Side-chain swaps in a minibinder for a GCN5-related N-acetyltransferase

The starting design is a 71-residue minibinder with three helices and a long tail, set against a GCN5-related N-acetyltransferase from Pseudomonadota. Its second and third helices rest against loops of the target, while the tail stretches across a mix of charged and aromatic side chains.

Target sequence: MLRAMVINMISIQQLATLPPQLLDFEREAVDQGFNFVGRLIREWQDGSNRFDKPGECLLAVTDNGTLLGVGGLNVDPYVPDGLTGRLRRLYVANAFRRRGIGEALVAALLQRAEQQFHQVRLSTDTESAAAFYSRLGFRAVEDETATHVKML

Starting binder: MSEEEEELLEEQLRFFRRLISDYYTPEERERLMRRFKRFAKRNSPEEVERLLRKFERNGPPDYDGHYPLRR

Structure prediction before any mutation:
């Protein structure tokens, strides 16, 4: 077994439609003071952001049909060079945290980003998220529209 | 420093508060207001206005809530 250490039945795949389980993620996120899962759903539904520009994608991690996490990659709307991506909408269900799912999602998103972008930016305002991205090779920046950047 | 500069800052803060009112929870709005106030106090009114127009065009950046692996 070439990669026997990979967890069986866990997969990362690009979404073409939104799974209904995102409604559960939205409820969790709102309870924690965040509305970005709701924005993901609303913007997908009205067509304003379906992660469908060149280089963009929305990925999900599932295990036996259970949604464990989602994460997206957009063209960065604040940097008009066509070569900057932006990580967005990264959410791992509370029950499945501390299992490397967020790390796996970001790794997959960065692998996709390498084909289109020379850098990837994001915004976060918690110390734990900042530490998470620093471990993944992002550096903190002082910018009005981003807090972290990774050169690809 | 002047009374005119203080009035302009207050107008810019009200405008930003309106921009974010329909899209965020109260907690997100407080975090965004705090960040924007910090920027506005450290930069010229012209730089603040330029940022506000960028946000009006593109929306302000979400803090996408990359939920911590623990709190």
């Amino acid at each position: 077994m070439l990669r026997a250490m990979v967890i069986n039945m866990i997969s990362i795949q690009q979404l073409a439609t939104l799974p209904p389980q995102l409604l559960d993620f939205e409820r969790e996120a709102v309870d924690q003071g965040f509305n970005f899962v709701g924005r993901l759903i609303r913007e997908w539904q009205d067509g304003s952001n379906r992660f469908d520009k060149p280089g963009e994608c929305l990925l999900a991690v599932t295990d036996n049909g259970t949604l464990l996490g989602v994460g997206g990659l957009n063209v960065d709307p604040y940097v008009p060079d066509g070569l900057t991506g932006r990580l967005r909408r990264l959410y791992v269900a509370n029950a499945f945290r501390r299992r490397g799912i967020g790390e796996a999602l970001v790794a997959a998103l960065l692998q996709r980003a390498e084909q289109q972008f020379h850098q990837v930016r994001l915004s976060t305002d918690t110390e734990s998220a900042a530490a998470f991205y620093s471990r993944l090779g992002f550096r903190a920046v002082e910018d009005e529209t981003a807090t972290h950047v990774k050169m690809l | 420093m002047s009374e005119e500069e203080e009035e302009l800052l207050e107008e810019q803060l009200r405008f930003f508060r309106r921009l974010i009112s329909d899209y965020y929870t109260p907690e997100e709005r407080e975090r965004l207001m705090r960040r924007f106030k910090r920027f506005a106090k450290r930069n010229s009114p012209e730089e603040v206005e330029r940022l506000l127009r960028k946000f009006e065009r593109n929306g302000p950046p979400d803090y996408d809530g990359h939920y911590p692996l623990r709190r």

The binder's Glu28 sits by the target's Phe34 and Asn35, and its Phe39 and Leu51 lie against the target's Glu144. In the tail, Asp62 and Asp64 form salt bridges with target arginines. All structures and outcomes here come from comparing computed predictions, and none is measured. Each variant is made from the best design so far, and its swaps are kept only if it ranks higher.

What happens with alanine in place of Glu27 and glutamine in place of Arg35? The pair is predicted to be harmful. In the second helix, Glu27 has no lasting contact and Arg35 only grazes the target's Thr147, so the contacts do not explain why the model cannot place this variant reliably.

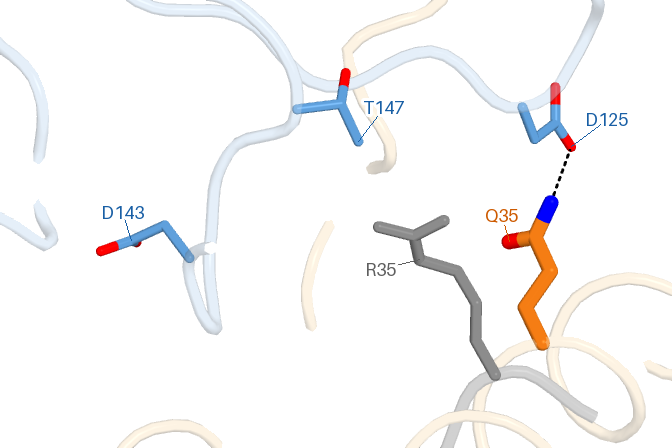
Glutamine (orange) in place of the binder's Arg35 (gray), with the target's Asp125, Asp143 and Thr147 in blue. Only one of the repeated predictions is pictured each time, with dashes for its possible hydrogen bonds; the text goes by what most predictions agree on, which may be fewer bonds.

How about arginine in place of Tyr24, lysine in place of Glu28 and asparagine in place of Leu51? This variant ranks lower, and its position is uncertain. Tyr24 hydrogen-bonds to the target's Arg39, and Glu28 to the backbone of the target's Asn35. New positive charges near that arginine may be repelled, though the loss of Leu51 could also matter.

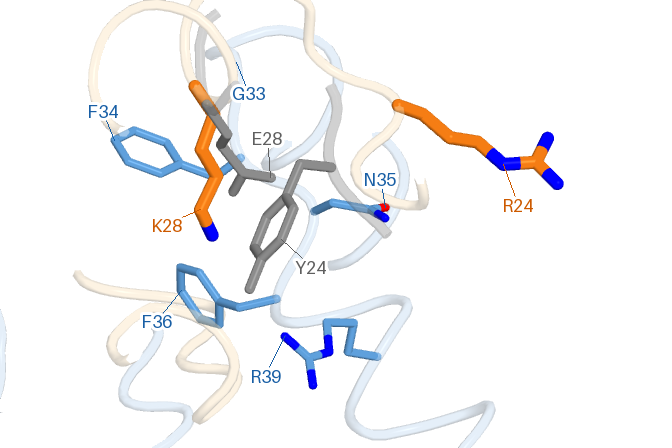
Lysine in place of Glu28 and arginine in place of Tyr24, laid onto the earlier pose by the target's Phe34, Asn35 and Arg39.

What comes of arginine in place of Lys54 and glutamate in place of Tyr67? They are predicted to impair binding, leaving no dependable pose. Lys54 only brushes the target's Tyr78, but Tyr67 nestles among target residues including Phe34, Tyr91 and Arg97. Losing that ring is the likelier cause, though the swaps are not tested apart.

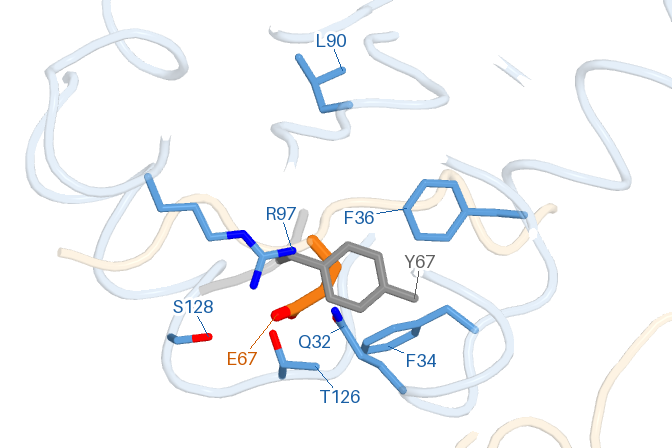
Glutamate in place of Tyr67, with the target's Gln32, Phe34 and Arg97.

How does the tail take tryptophan in place of Tyr63 and valine in place of Leu69? The variant is less likely to bind, by the model, which finds no clear placement. Tyr63 lies along the target's Ser123 to Asp125, and Leu69 touches its Phe132. A larger ring may crowd the first site, or valine may fall short of the second.

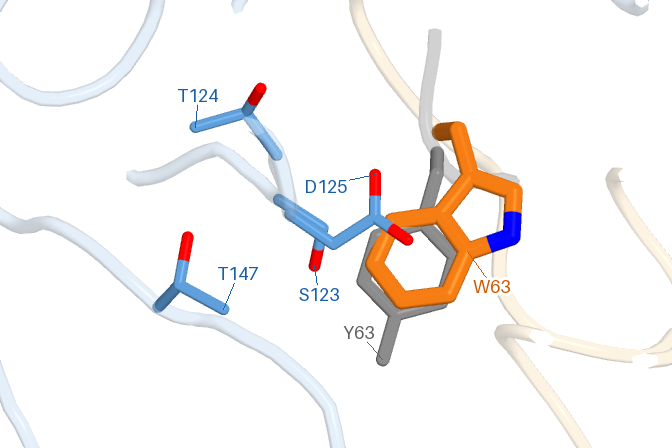
Tryptophan in place of Tyr63, with the target's Ser123, Thr124 and Asp125.

What about histidine in place of Asn58, glutamate in place of Asp62 and proline in place of Tyr63? Together they are predicted to improve binding, and all are kept. Glu62 retains the salt bridges to the target's Arg39 and Arg89 and adds Arg88, plausibly through its longer reach. His58 stays against the target's Pro77 and Tyr78, while Pro63 touches its Asp125 and may stiffen the tail. No single swap can claim the gain.

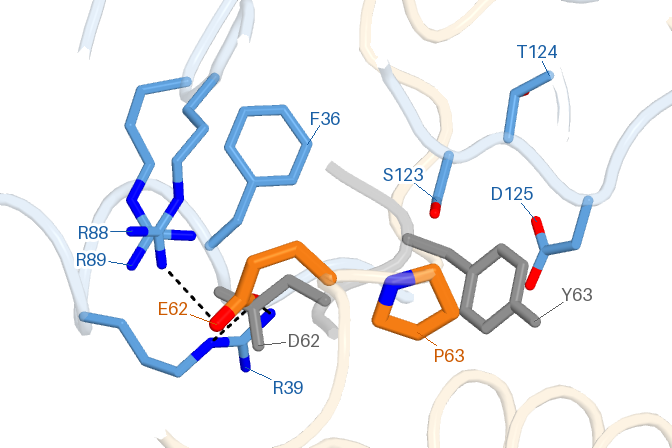
Glutamate in place of Asp62 and proline in place of Tyr63, with the target's Arg39, Arg88, Arg89 and Asp125.

What follows from leucine in place of Glu28 and serine in place of Glu62? The pair is predicted to be very damaging, with no settled pose. Both glutamates now pair with the target's Arg39, and Glu62 also reaches its Arg88 and Arg89. Neutral replacements presumably leave this positive patch short of partners.

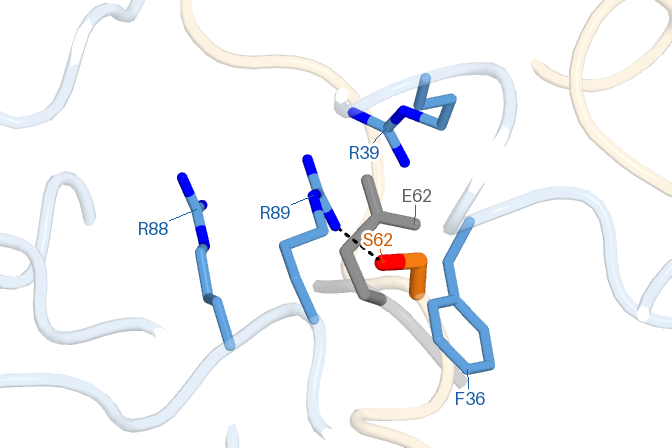
Serine in place of Glu62, with the target's Arg39, Arg88 and Arg89.

What does tryptophan in place of Phe39 do? It ranks far lower. Phe39 leans from the second helix onto the target's Glu144. The bigger ring may not fit among its present neighbours, but there is no trustworthy structure to confirm that.

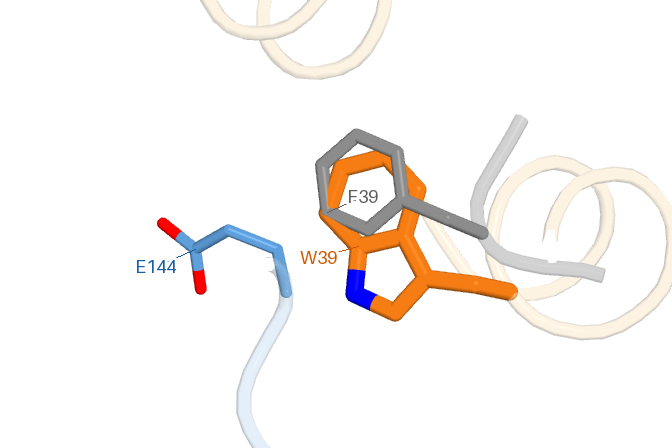
Tryptophan in place of Phe39, with the target's Glu144.

And aspartate in place of Tyr67? This swap is predicted to be very harmful. In the best design so far, Tyr67 rests on the target's Leu90 and Phe132. A small acid is a poor substitute for that greasy contact, and apparently nothing in this variant compensates, since the binder has no definite position.

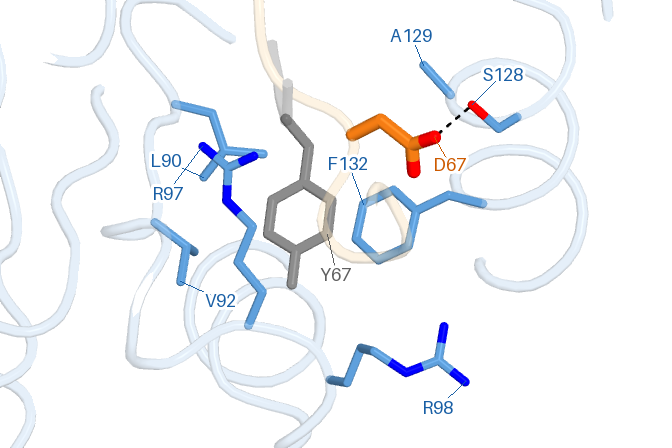
Aspartate in place of Tyr67, with the target's Leu90, Val92 and Phe132.

What if aspartate in place of Tyr67 comes with arginine in place of Asn43? The combination is predicted to be advantageous, and both swaps carry forward. Where Asn43 has no steady partner, Arg43 forms a salt bridge with the target's Glu144. Asp67 trades the hydrophobic contacts for hydrogen bonds to the target's Thr126 and Ser128. Only Arg43 separates this variant from the previous one, so its bridge may hold the binder while the tail rearranges.

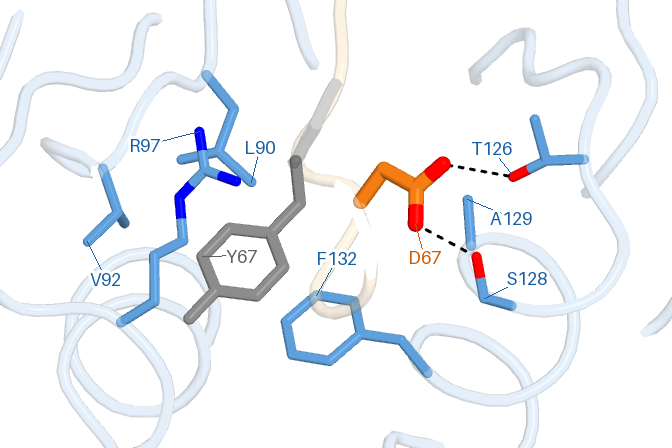
Aspartate in place of Tyr67, with the target's Thr126, Ser128 and Ala129.

How do methionine in place of Glu28 and tyrosine in place of Phe55 fare? By the model, the variant is much less likely to bind and cannot be placed with confidence. Methionine cannot reproduce the bonds from Glu28 to the target's Arg39 and Asn35 backbone. The added hydroxyl at position 55 might also disturb contact with the target's Tyr78.

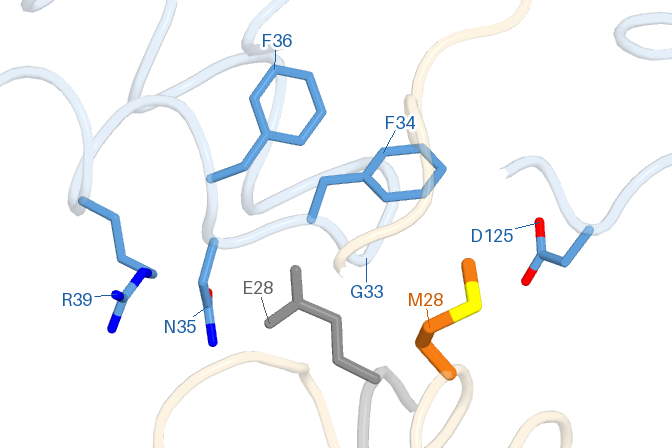
Methionine in place of Glu28, with the target's Phe34, Asn35 and Arg39.

What is the effect of glutamine in place of Glu28 and lysine in place of Pro63? They are predicted to impair binding severely, and no reliable pose emerges. Glutamine keeps the shape of glutamate but lacks the charge to pair with the target's Arg39. Lysine gives up proline's rigidity beside the target's Thr124 and Asp125. Either loss could be responsible.

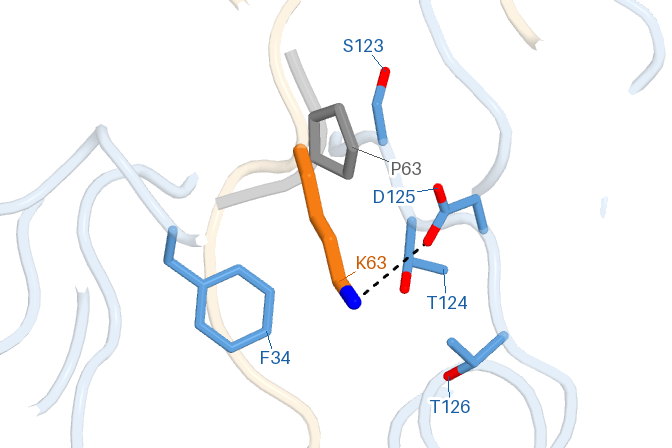
Lysine in place of Pro63, with the target's Thr124 and Asp125.

Where do phenylalanine in place of Tyr24, asparagine in place of Arg31 and arginine in place of Phe39 lead? The variant ranks much lower, with its placement unresolved. It gives up the salt bridge from Arg31 to the target's Asp125, along with the ring lying against the target's Asp143 and Glu144. Arginine might seem suited to those acids, but its own effect cannot be separated here.

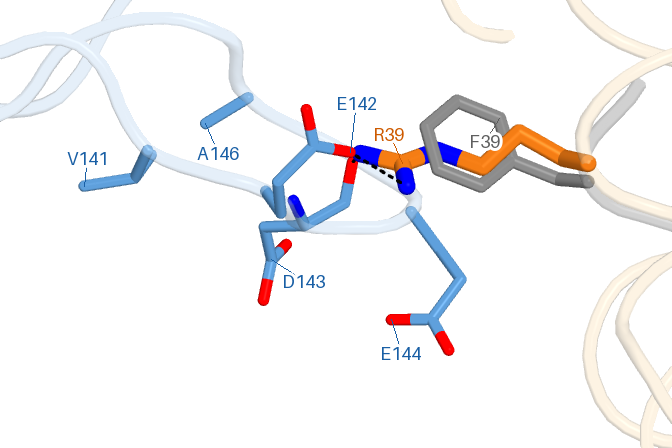
Arginine in place of Phe39, with the target's Glu142, Asp143 and Glu144.

What does leucine in place of Pro68 bring? It is predicted to be helpful and joins the best design so far. Proline touches the target's Phe132, whereas leucine settles among its Gln32, Phe34, Phe36 and Tyr91, with a backbone hydrogen bond to its Arg97. A branched hydrophobic side chain probably suits this aromatic cluster, and removing proline may free the tail to reach it.

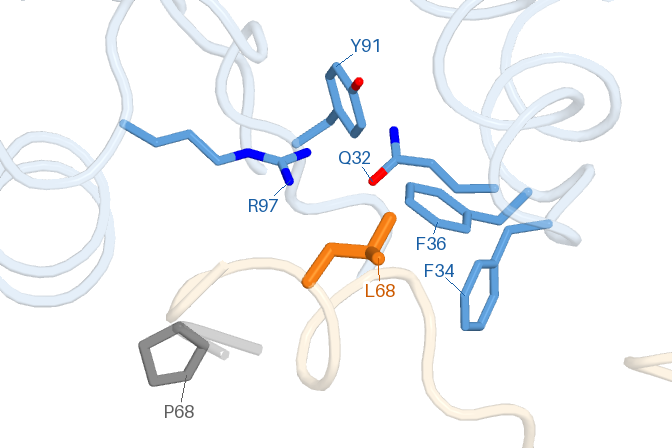
Leucine in place of Pro68, with the old binder laid onto the new pose by the target's Phe34, Phe36 and Tyr91.

How about glutamine in place of Phe55 and aspartate in place of Arg71? The pair is predicted to be damaging. Position 55 loses its contact with the target's Tyr78. Arg71 sits near a like charge, the target's Arg97, but Asp71 ends up near the target's Glu103, so reversing the charge may only exchange one repulsion for another.

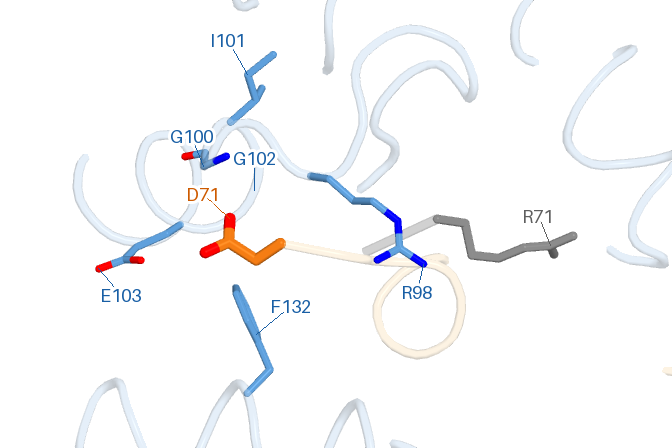
Aspartate in place of Arg71, with the old binder laid onto the new pose by the target's Gly100, Glu103 and Phe132.

What happens with leucine in place of Gly59, glutamine in place of Asp64 and isoleucine in place of Arg70? The variant ranks far lower and has no convincing pose. Asp64 forms salt bridges with the target's Arg88 and Arg89, which glutamine cannot do. Gly59, whose backbone bonds to the target's Tyr78, may also need a bend that leucine resists. Arg70's contact with the target's Phe132 is at stake too.

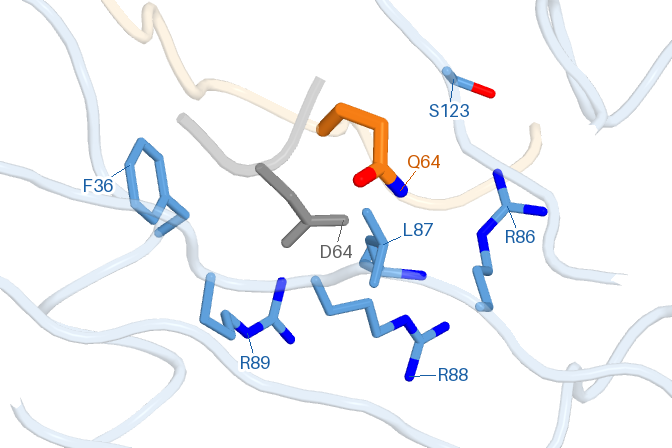
Glutamine in place of Asp64, with the target's Arg88 and Arg89.

What of glycine in place of Asp67 and tryptophan in place of Arg71? These swaps are predicted to be strongly harmful. Asp67 now hydrogen-bonds along the target's Thr124 to Thr126, while glycine holds on to nothing. Trp71 finds the target's Phe132, but the binder's Glu28 and Arg35 lose their salt bridges, suggesting that the disturbance spreads beyond the tail.

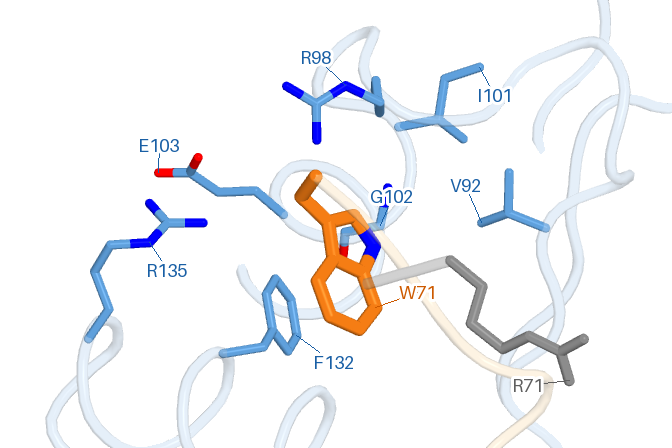
Tryptophan in place of Arg71, with the old binder laid onto the new pose by the target's Glu103, Phe132 and Arg135.

What if tryptophan in place of Phe39 comes with alanine in place of Leu51? The variant ranks higher, and both swaps stay. Trp39 lies across the target's Asp143 and Glu144, Ala51 still touches that Glu144, and Arg43 gains a salt bridge to the target's Glu142. Shrinking position 51 may make room for the ring that fares so badly alone, although other swaps have also been kept since that attempt.

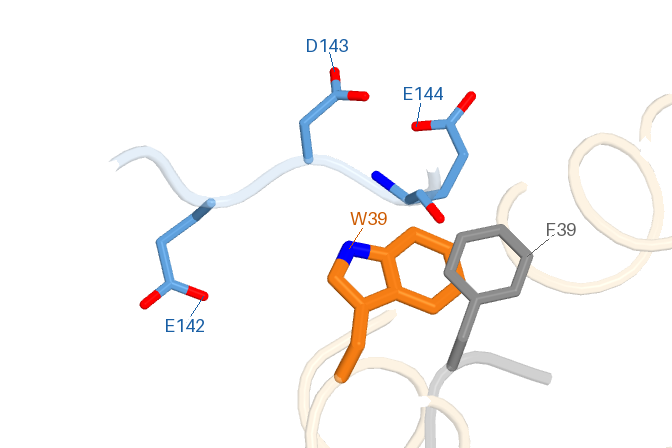
Tryptophan in place of Phe39, with the target's Glu142, Asp143 and Glu144.

That variant is the best overall and, by the model, far more likely to bind than the start, with a confidently predicted interface. It carries Trp39, Arg43, Ala51, His58, Glu62, Pro63, Asp67 and Leu68.

Final binder: MSEEEEELLEEQLRFFRRLISDYYTPEERERLMRRFKRWAKRRSPEEVERALRKFERHGPPEPDGHDLLRR

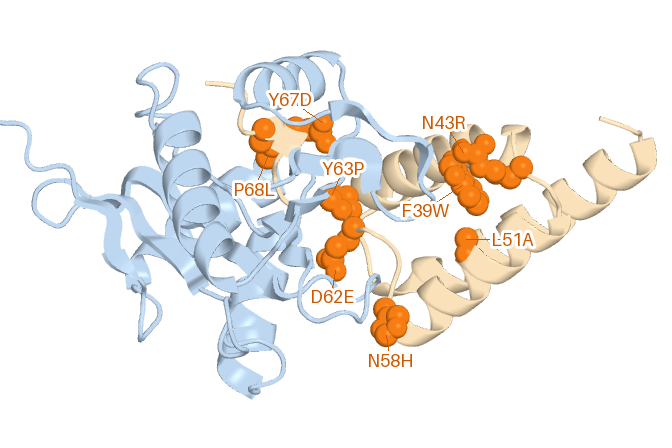
The final complex, with the target pale blue, the binder pale orange and side chains that differ from the start as orange spheres.

So what does this target want? The predictions favor acids at binder positions 28, 62 and 64, facing the target's Arg39, Arg88 and Arg89. Further along the tail, they favor an aspartate at 67 that hydrogen-bonds to the target's Thr124 to Thr126 loop, and a leucine at 68 among its Phe34, Phe36 and Tyr91. The binder's His66 and Leu69 add contacts around the target's Tyr133 and Phe132. The target's acidic Glu142 to Glu144 stretch is best met by an aromatic ring at 39 and a positive charge at 43, while binder positions 58 to 61 wrap the target's Tyr78.

The predictions argue against removing those acids, since every variant that does so ranks lower, though always with other swaps present. They also warn against judging a side chain apart from the rest of the binder: aspartate at 67 is favored only with arginine at 43, and tryptophan at 39 only in a design with alanine at 51.